Scientist: What is the target?

Colleague: GABA type A receptor associated protein like 1, a mammalian ubiquitin-like protein involved in autophagy. The site spans an exposed strand, a neighbouring helix and the loops around them.

Scientist: The target sequence is: LRSIMKFQYKEDHPFEYRKKEGEKIRKKYPDRVPVIVEKAPKARVPDLDKRKYLVPSDLTVGQFYFLIRKRIHLRPEDALFFFVNNTIPPTSATMGQLYEDNHEEDYFLYVAYSDESVYGK

The starting binder, a nanobody numbered sequentially along its chain, is: QVQLQESGGGLVQAGGSLRLSCAASGSVSGILIMGWYRQAPGKQRELVAAITSEGGTNYANSVKGRFTISRDNAANTVYLQMNSLKPEDTAVYYCNVVALEWGIIISMYWGQGTQVTVSS

This is the structural model for those sequences.
Amino acid sequence: LRSIMKFQYKEDHPFEYRKKEGEKIRKKYPDRVPVIVEKAPKARVPDLDKRKYLVPSDLTVGQFYFLIRKRIHLRPEDALFFFVNNTIPPTSATMGQLYEDNHEEDYFLYVAYSDESVYGK
Amino acid sequence: QVQLQESGGGLVQAGGSLRLSCAASGSVSGILIMGWYRQAPGKQRELVAAITSEGGTNYANSVKGRFTISRDNAANTVYLQMNSLKPEDTAVYYCNVVALEWGIIISMYWGQGTQVTVSS
Repeated sequence: LRSIMKFQYKEDHPFEYRKKEGEKIRKKYPDRVPVIVEKAPKARVPDLDKRKYLVPSDLTVGQFYFLIRKRIHLRPEDALFFFVNNTIPPTSATMGQLYEDNHEEDYFLYVAYSDESVYGK
Repeated sequence: QVQLQESGGGLVQAGGSLRLSCAASGSVSGILIMGWYRQAPGKQRELVAAITSEGGTNYANSVKGRFTISRDNAANTVYLQMNSLKPEDTAVYYCNVVALEWGIIISMYWGQGTQVTVSS
């Protein structure tokens, strides 16, 4: 695995709590995937007021990108990058596929965002 | 809940044009993205074009330069102007709306679909 990404959600909640919550969400909302979205360290963009999202499996990464940009009040010309396991996901992929390939053992998908194209810089 | 009503599909010769319309009604205040997907027989449904509430647009490479998406925010209506149509554009076209509801729930709503058939 590449360098470890840091998420406040994991600092705030022990693994067993997160796993129980992730399992509950997947059972209650089978057509959605639970996603944690947080600002990468040192990123010069606003924080999100909410970090946990229920995301339709059919939503594209590009559409999710727009929703997050809108939520942090970025204009279309402002740079923003997503990172999943230190990799920028393709915008044409669905969030369902991204989740299947990258969810953690607590059943959450973790997404960091930054104005820089390298995580943590 | 959001309800979508599509119109404008049909049969057209290659090189021709069609204009699709889709009006959203119901709980429309949370709508952030409106757009069009299409599905040809035996293929996966694919995004054709999307437009944000702020006018930002995104197009599939296969339609760029030929299709134009627009929206009337007051009428909660999205349009797809399809020019220079090709037989490979033949598909059922679905209106789609993406809304953020209840602060954290993202929902996609779909129209019933309208057939577009482009004859050679």

How do they meet?

Colleague: All structures and binding outcomes here are computed estimates, and none has been measured. The binder's CDR3 runs along the target's strand at L54, CDR1 and CDR2 face its helix from Q63 to K70, and the framework reaches its D58 and Q63.

Scientist: I'm thinking about S53P in the binder's CDR2. Worth it?

Colleague: Probably not; binding is predicted to fall. The serine only grazes the target's K70, and the proline variant has no reliable pose. Proline may force the loop into an unsuitable shape.

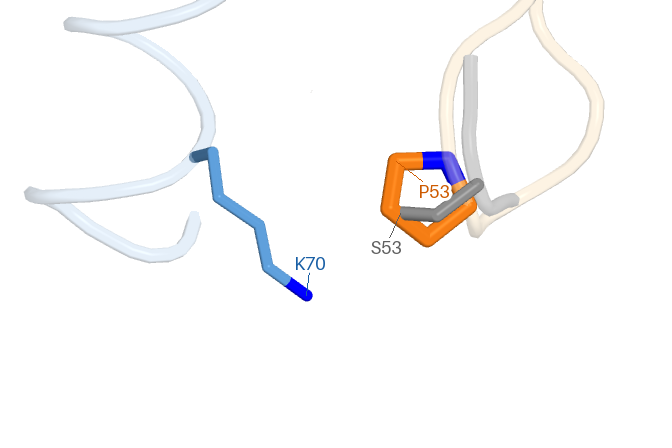
S53P beside target K70, with the old side chain gray, the new one orange and target residues blue. The close-ups each come from a single predicted structure, whose polar contacts are dashed; the description keeps to bonds found in a majority of the models.

Scientist: Briefly: T52S, next door, and binding?

Colleague: It impairs predicted binding. The threonine rests against the target's F66, and with serine the complex cannot be placed confidently. The missing methyl group may matter in this setting, though no contacts are available to confirm it.

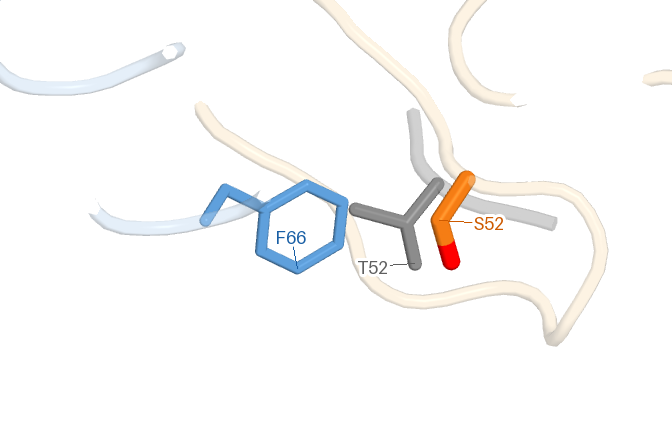
T52S beside target F66.

Scientist: If we swap in S53H, does the binder hold on any differently?

Colleague: Yes, it is predicted to lose much of its hold. Again no dependable pose emerges. Since histidine and proline both do worse, this spot near the target's K70 may need a small residue that leaves the backbone free.

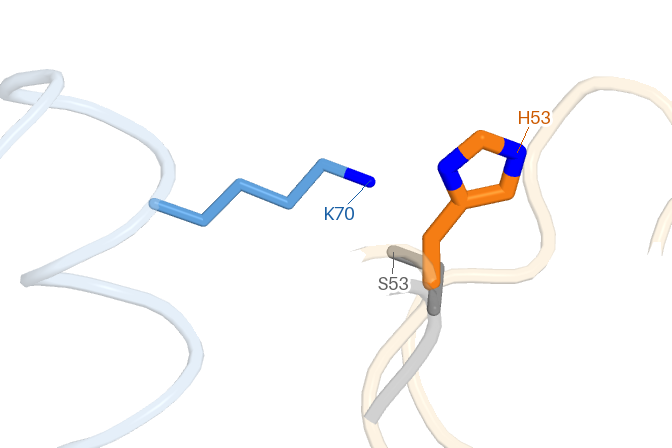
S53H beside target K70.

Scientist: Is V98N in CDR3 worth making?

Colleague: Probably not; a large drop in binding is predicted. The valine packs against the target's L59, while the asparagine variant's pose is uncertain. A polar amide is likely a poor replacement against a leucine.

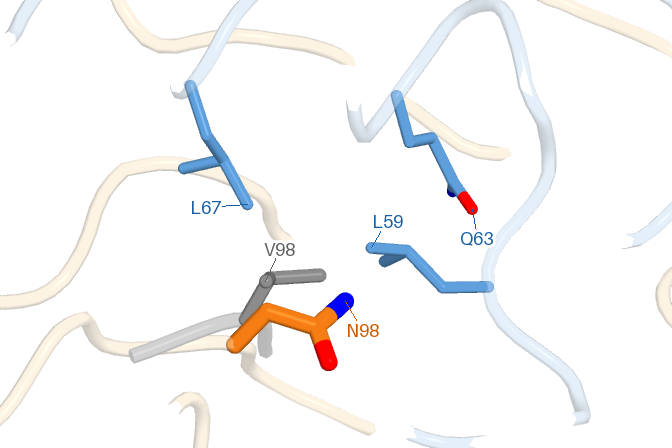
V98N with target L59, Q63 and L67.

Scientist: And L100D in CDR3?

Colleague: Essentially no predicted effect. The leucine lies against the target's R71, and aspartate forms a salt bridge with it instead, while the binder's E54 settles against the target's F66. The charge pair may simply offset the lost packing. The template, our best design so far, remains the starting sequence.

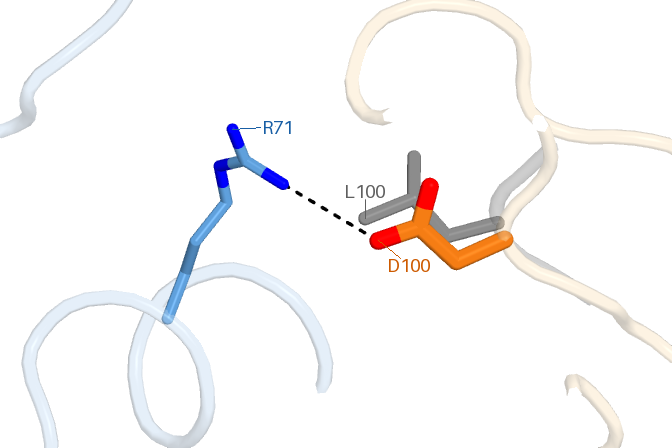
L100D beside target R71.

Scientist: Does S107L in CDR3 change the grip?

Colleague: Not really; it is predicted to be about the same. The serine hydrogen-bonds to the target's R32, which leucine only brushes. The binder also loses backbone bonds to the target's L54 and packing on R71, but gains contacts with D58 and F66, perhaps balancing things out.

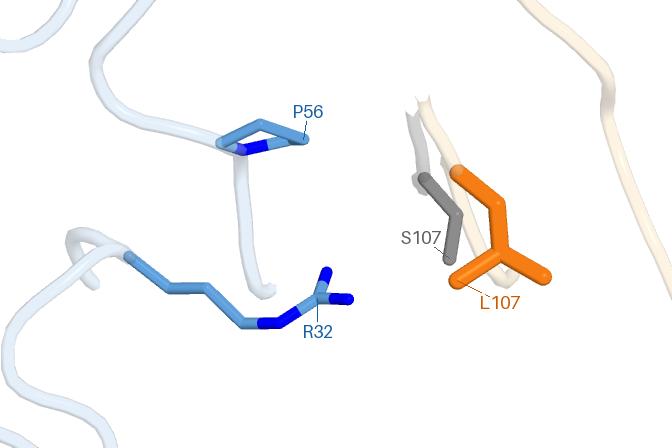
S107L with target R32 and P56.

Scientist: What about N58Q in the binder's CDR2? Worth it?

Colleague: Probably, yes. A large gain in binding is predicted. The asparagine has no lasting contact, whereas glutamine hydrogen-bonds to the target's T60 and the backbone of T91. Its extra methylene seems to bring the amide within reach. The binder's L47 and Y37 also gain contacts with the target's T60 and D58 backbone, respectively, although CDR3 loses backbone bonds to L54 and packing on R71. This variant becomes the template.

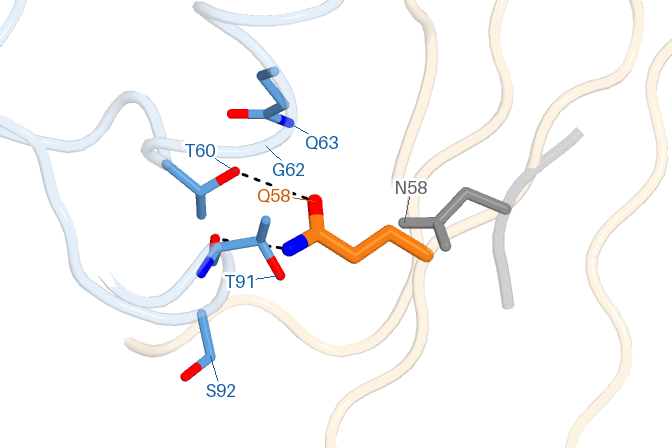
N58Q with target T60, Q63, T91 and S92.

Scientist: Briefly, what does I106V in CDR3 do?

Colleague: It weakens predicted binding. The isoleucine nestles among the target's P56, L59, F64 and L67. Valine keeps P56, L67 and the backbone bond to R32, and picks up V55 and a backbone bond to L54, but no longer reaches L59 or F64. The shorter side chain probably underfills this hydrophobic pocket.

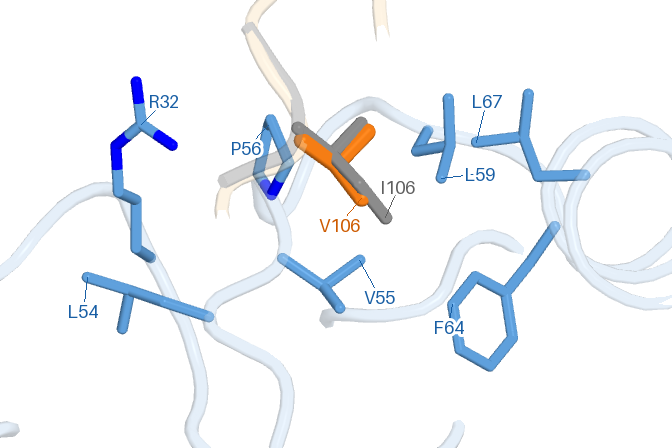
I106V with target P56, L59, F64 and L67.

Scientist: With E54Y in CDR2, does the binder hold on differently?

Colleague: Yes, far more weakly, by prediction. The glutamate makes a salt bridge with the target's K70 and leans on F66. Tyrosine has no charge to offer and hardly meets F66. The binder's Q58 also loses its bond to the target's T60, so the cost may extend beyond the salt bridge, even though backbone bonds to L54 return.

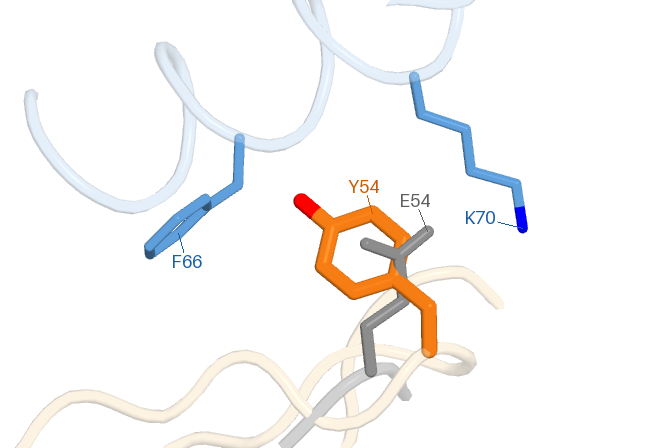
E54Y with target F66 and K70.

Scientist: Would V98W be worthwhile?

Colleague: Probably not; predicted binding falls sharply. Valine's packing on the target's L59 gives way to a complex with no trustworthy pose. Tryptophan is probably too bulky. Together with the asparagine result, that suggests a need for something both compact and nonpolar.

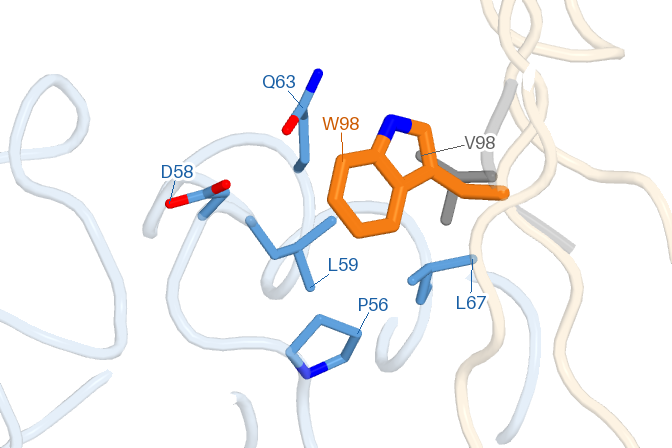
V98W with target L59, Q63 and L67.

Scientist: In short, W102P in CDR3 and binding?

Colleague: It improves predicted binding. Neither residue makes steady contact with the target, but the neighbours change. The binder's I104 regains its backbone bond to the target's L54 and packs on K52, and I105 packs on L54. Proline may shape the loop for pairing with that strand. The template now carries N58Q and W102P.

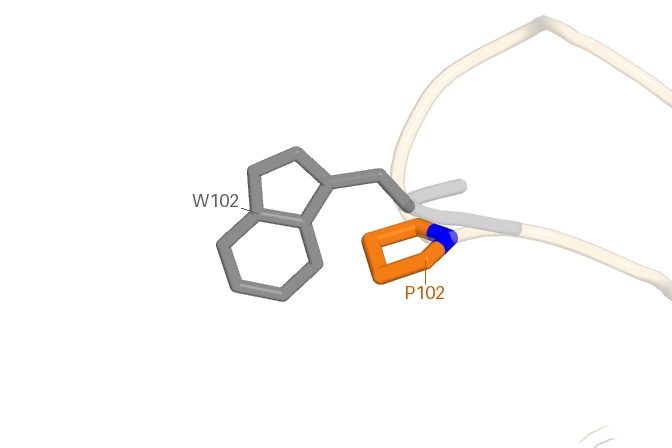
W102P, with no target residue close enough to draw.

Scientist: If we put Q58Y into the binder, does its hold change?

Colleague: Yes, it is expected to loosen greatly. Tyrosine packs on the target's F66 but gives up glutamine's hydrogen bonds to T60 and T91. The binder's I33 and E54 also come off F66. The ring apparently competes with existing contacts while abandoning a polar anchor.

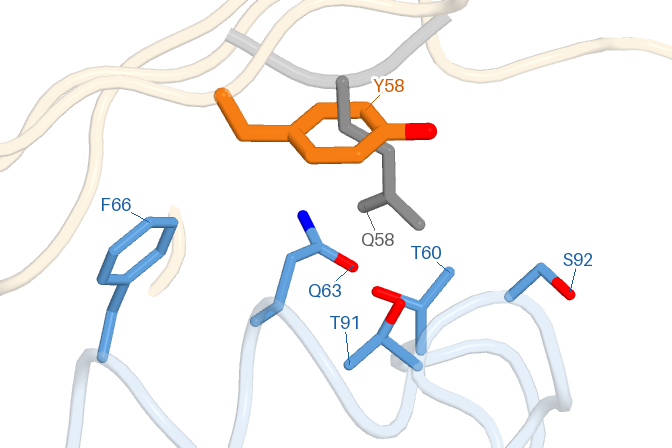
Q58Y with target T60, F66 and T91.

Scientist: How about Q58L, I104M, I105Y and M108R together? Worth it?

Colleague: Probably not; a steep loss of binding is predicted. The variant has no convincing pose. In the template, Q58 bonds to the target's T60 and T91, I104 and I105 lie along its strand, and M108 covers its P56, D58 and L59. Losing the amide or putting a charge on that partly nonpolar patch could hurt, but no single mutation can be blamed.

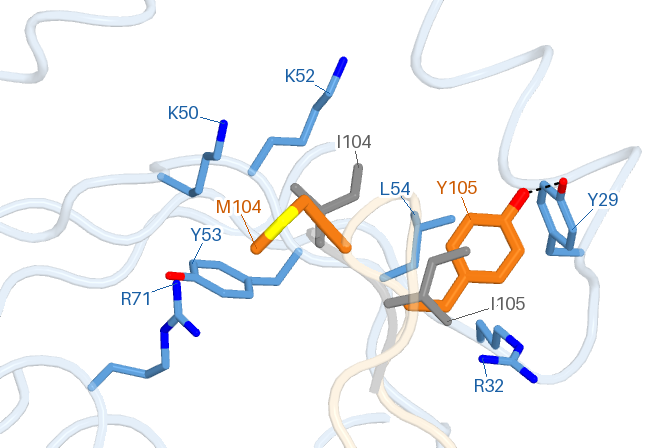
I104M and I105Y with target R32, K50, K52 and L54.

Scientist: Briefly: L100D on the current template?

Colleague: It improves predicted binding. Here the leucine only skims the target's L67 and R71. Aspartate makes the salt bridge to R71, and the binder's E101 adds a backbone bond to the same arginine. With little packing left to sacrifice, the charge pair may now be a net gain. L100D joins the template.

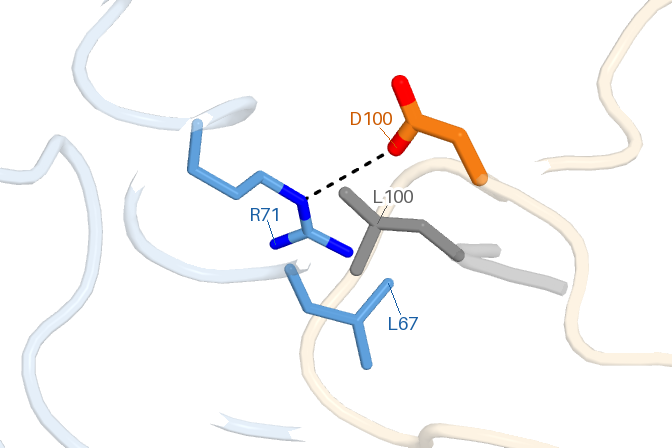
L100D with target L67 and R71.

Scientist: Does swapping in G56L, in CDR2, alter the hold?

Colleague: Not really; no change is expected. The glycine makes no steady contact, while leucine packs on the target's F66, and the binder's A50 meets the target's Q63. However, the binder's E54 loses both F66 and its salt bridge to K70, so this looks like an even trade. The template stays as it is.

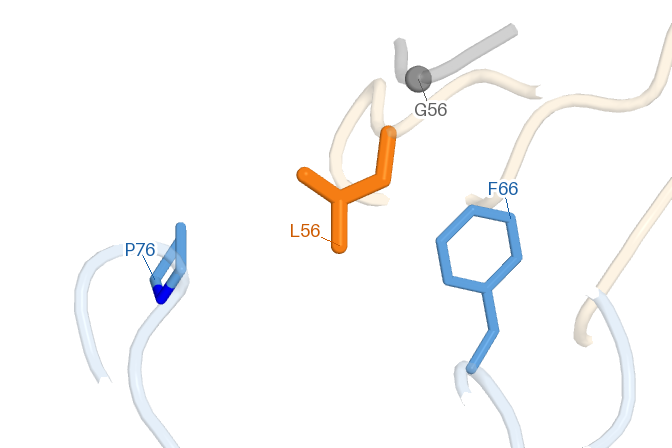
G56L with target F66 and P76.

Scientist: Is it worth combining T52S, G56L, G103D and I104G?

Colleague: Probably, yes. A gain in binding is predicted, and the variant becomes the template. In CDR2, S52 still packs on the target's F66, now joined by L56 and Q58, while E54 leaves that ring but keeps its salt bridge. In CDR3, position 103 loses its backbone bond to the target's R71, and the new aspartate barely reaches K50 and K52. G104 gives up packing on those lysines but retains the backbone bond to L54.

No one mutation can take the credit. Alone, T52S lowers predicted binding on the starting design and G56L is neutral on the previous template, so context seems to matter.

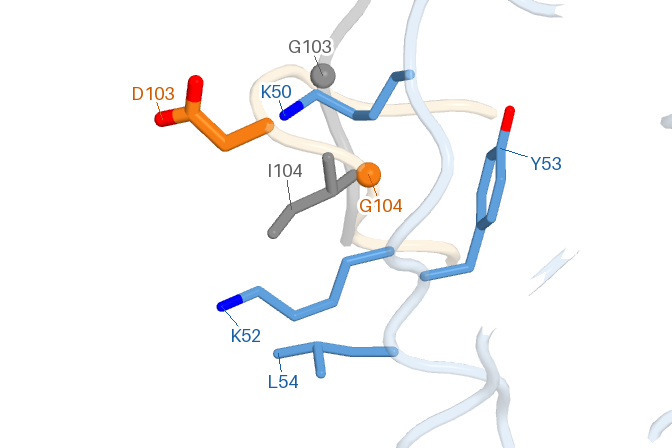
I104G and G103D with target K50, K52, Y53 and L54.

Scientist: Which design comes out best overall?

Colleague: That last variant, carrying T52S, G56L, N58Q, L100D, W102P, G103D and I104G. It has a confidently modelled interface and is predicted to bind far better than the start.

Its sequence is: QVQLQESGGGLVQAGGSLRLSCAASGSVSGILIMGWYRQAPGKQRELVAAISSEGLTQYANSVKGRFTISRDNAANTVYLQMNSLKPEDTAVYYCNVVADEPDGIISMYWGQGTQVTVSS

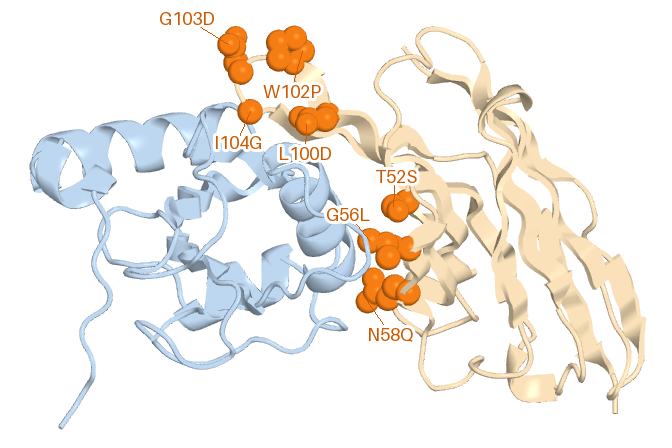
The final complex, with the target pale blue, the binder pale orange and side chains that differ from the start as orange spheres.

Scientist: So what does this target want from a binder?

Colleague: The predictions favor a CDR3 whose backbone pairs with the target's L54 through binder positions 104 and 106, apparently helped by proline at 102. They favor isoleucine at 106 for the hydrophobic pocket and a compact valine at 98 against the target's L59. The binder's L32, I33 and M108 supply further nonpolar packing, and its S52 and L56 cover the target's F66.

Among polar contacts, they favor glutamine at binder position 58, reaching the target's T60 and T91. Glutamate at 54 suits the target's K70, and aspartate at 100 suits R71, though its benefit depends on the template.

They argue against proline or histidine at binder position 53, tyrosine at 54 or 58, asparagine or tryptophan at 98, and shortening I106 to valine.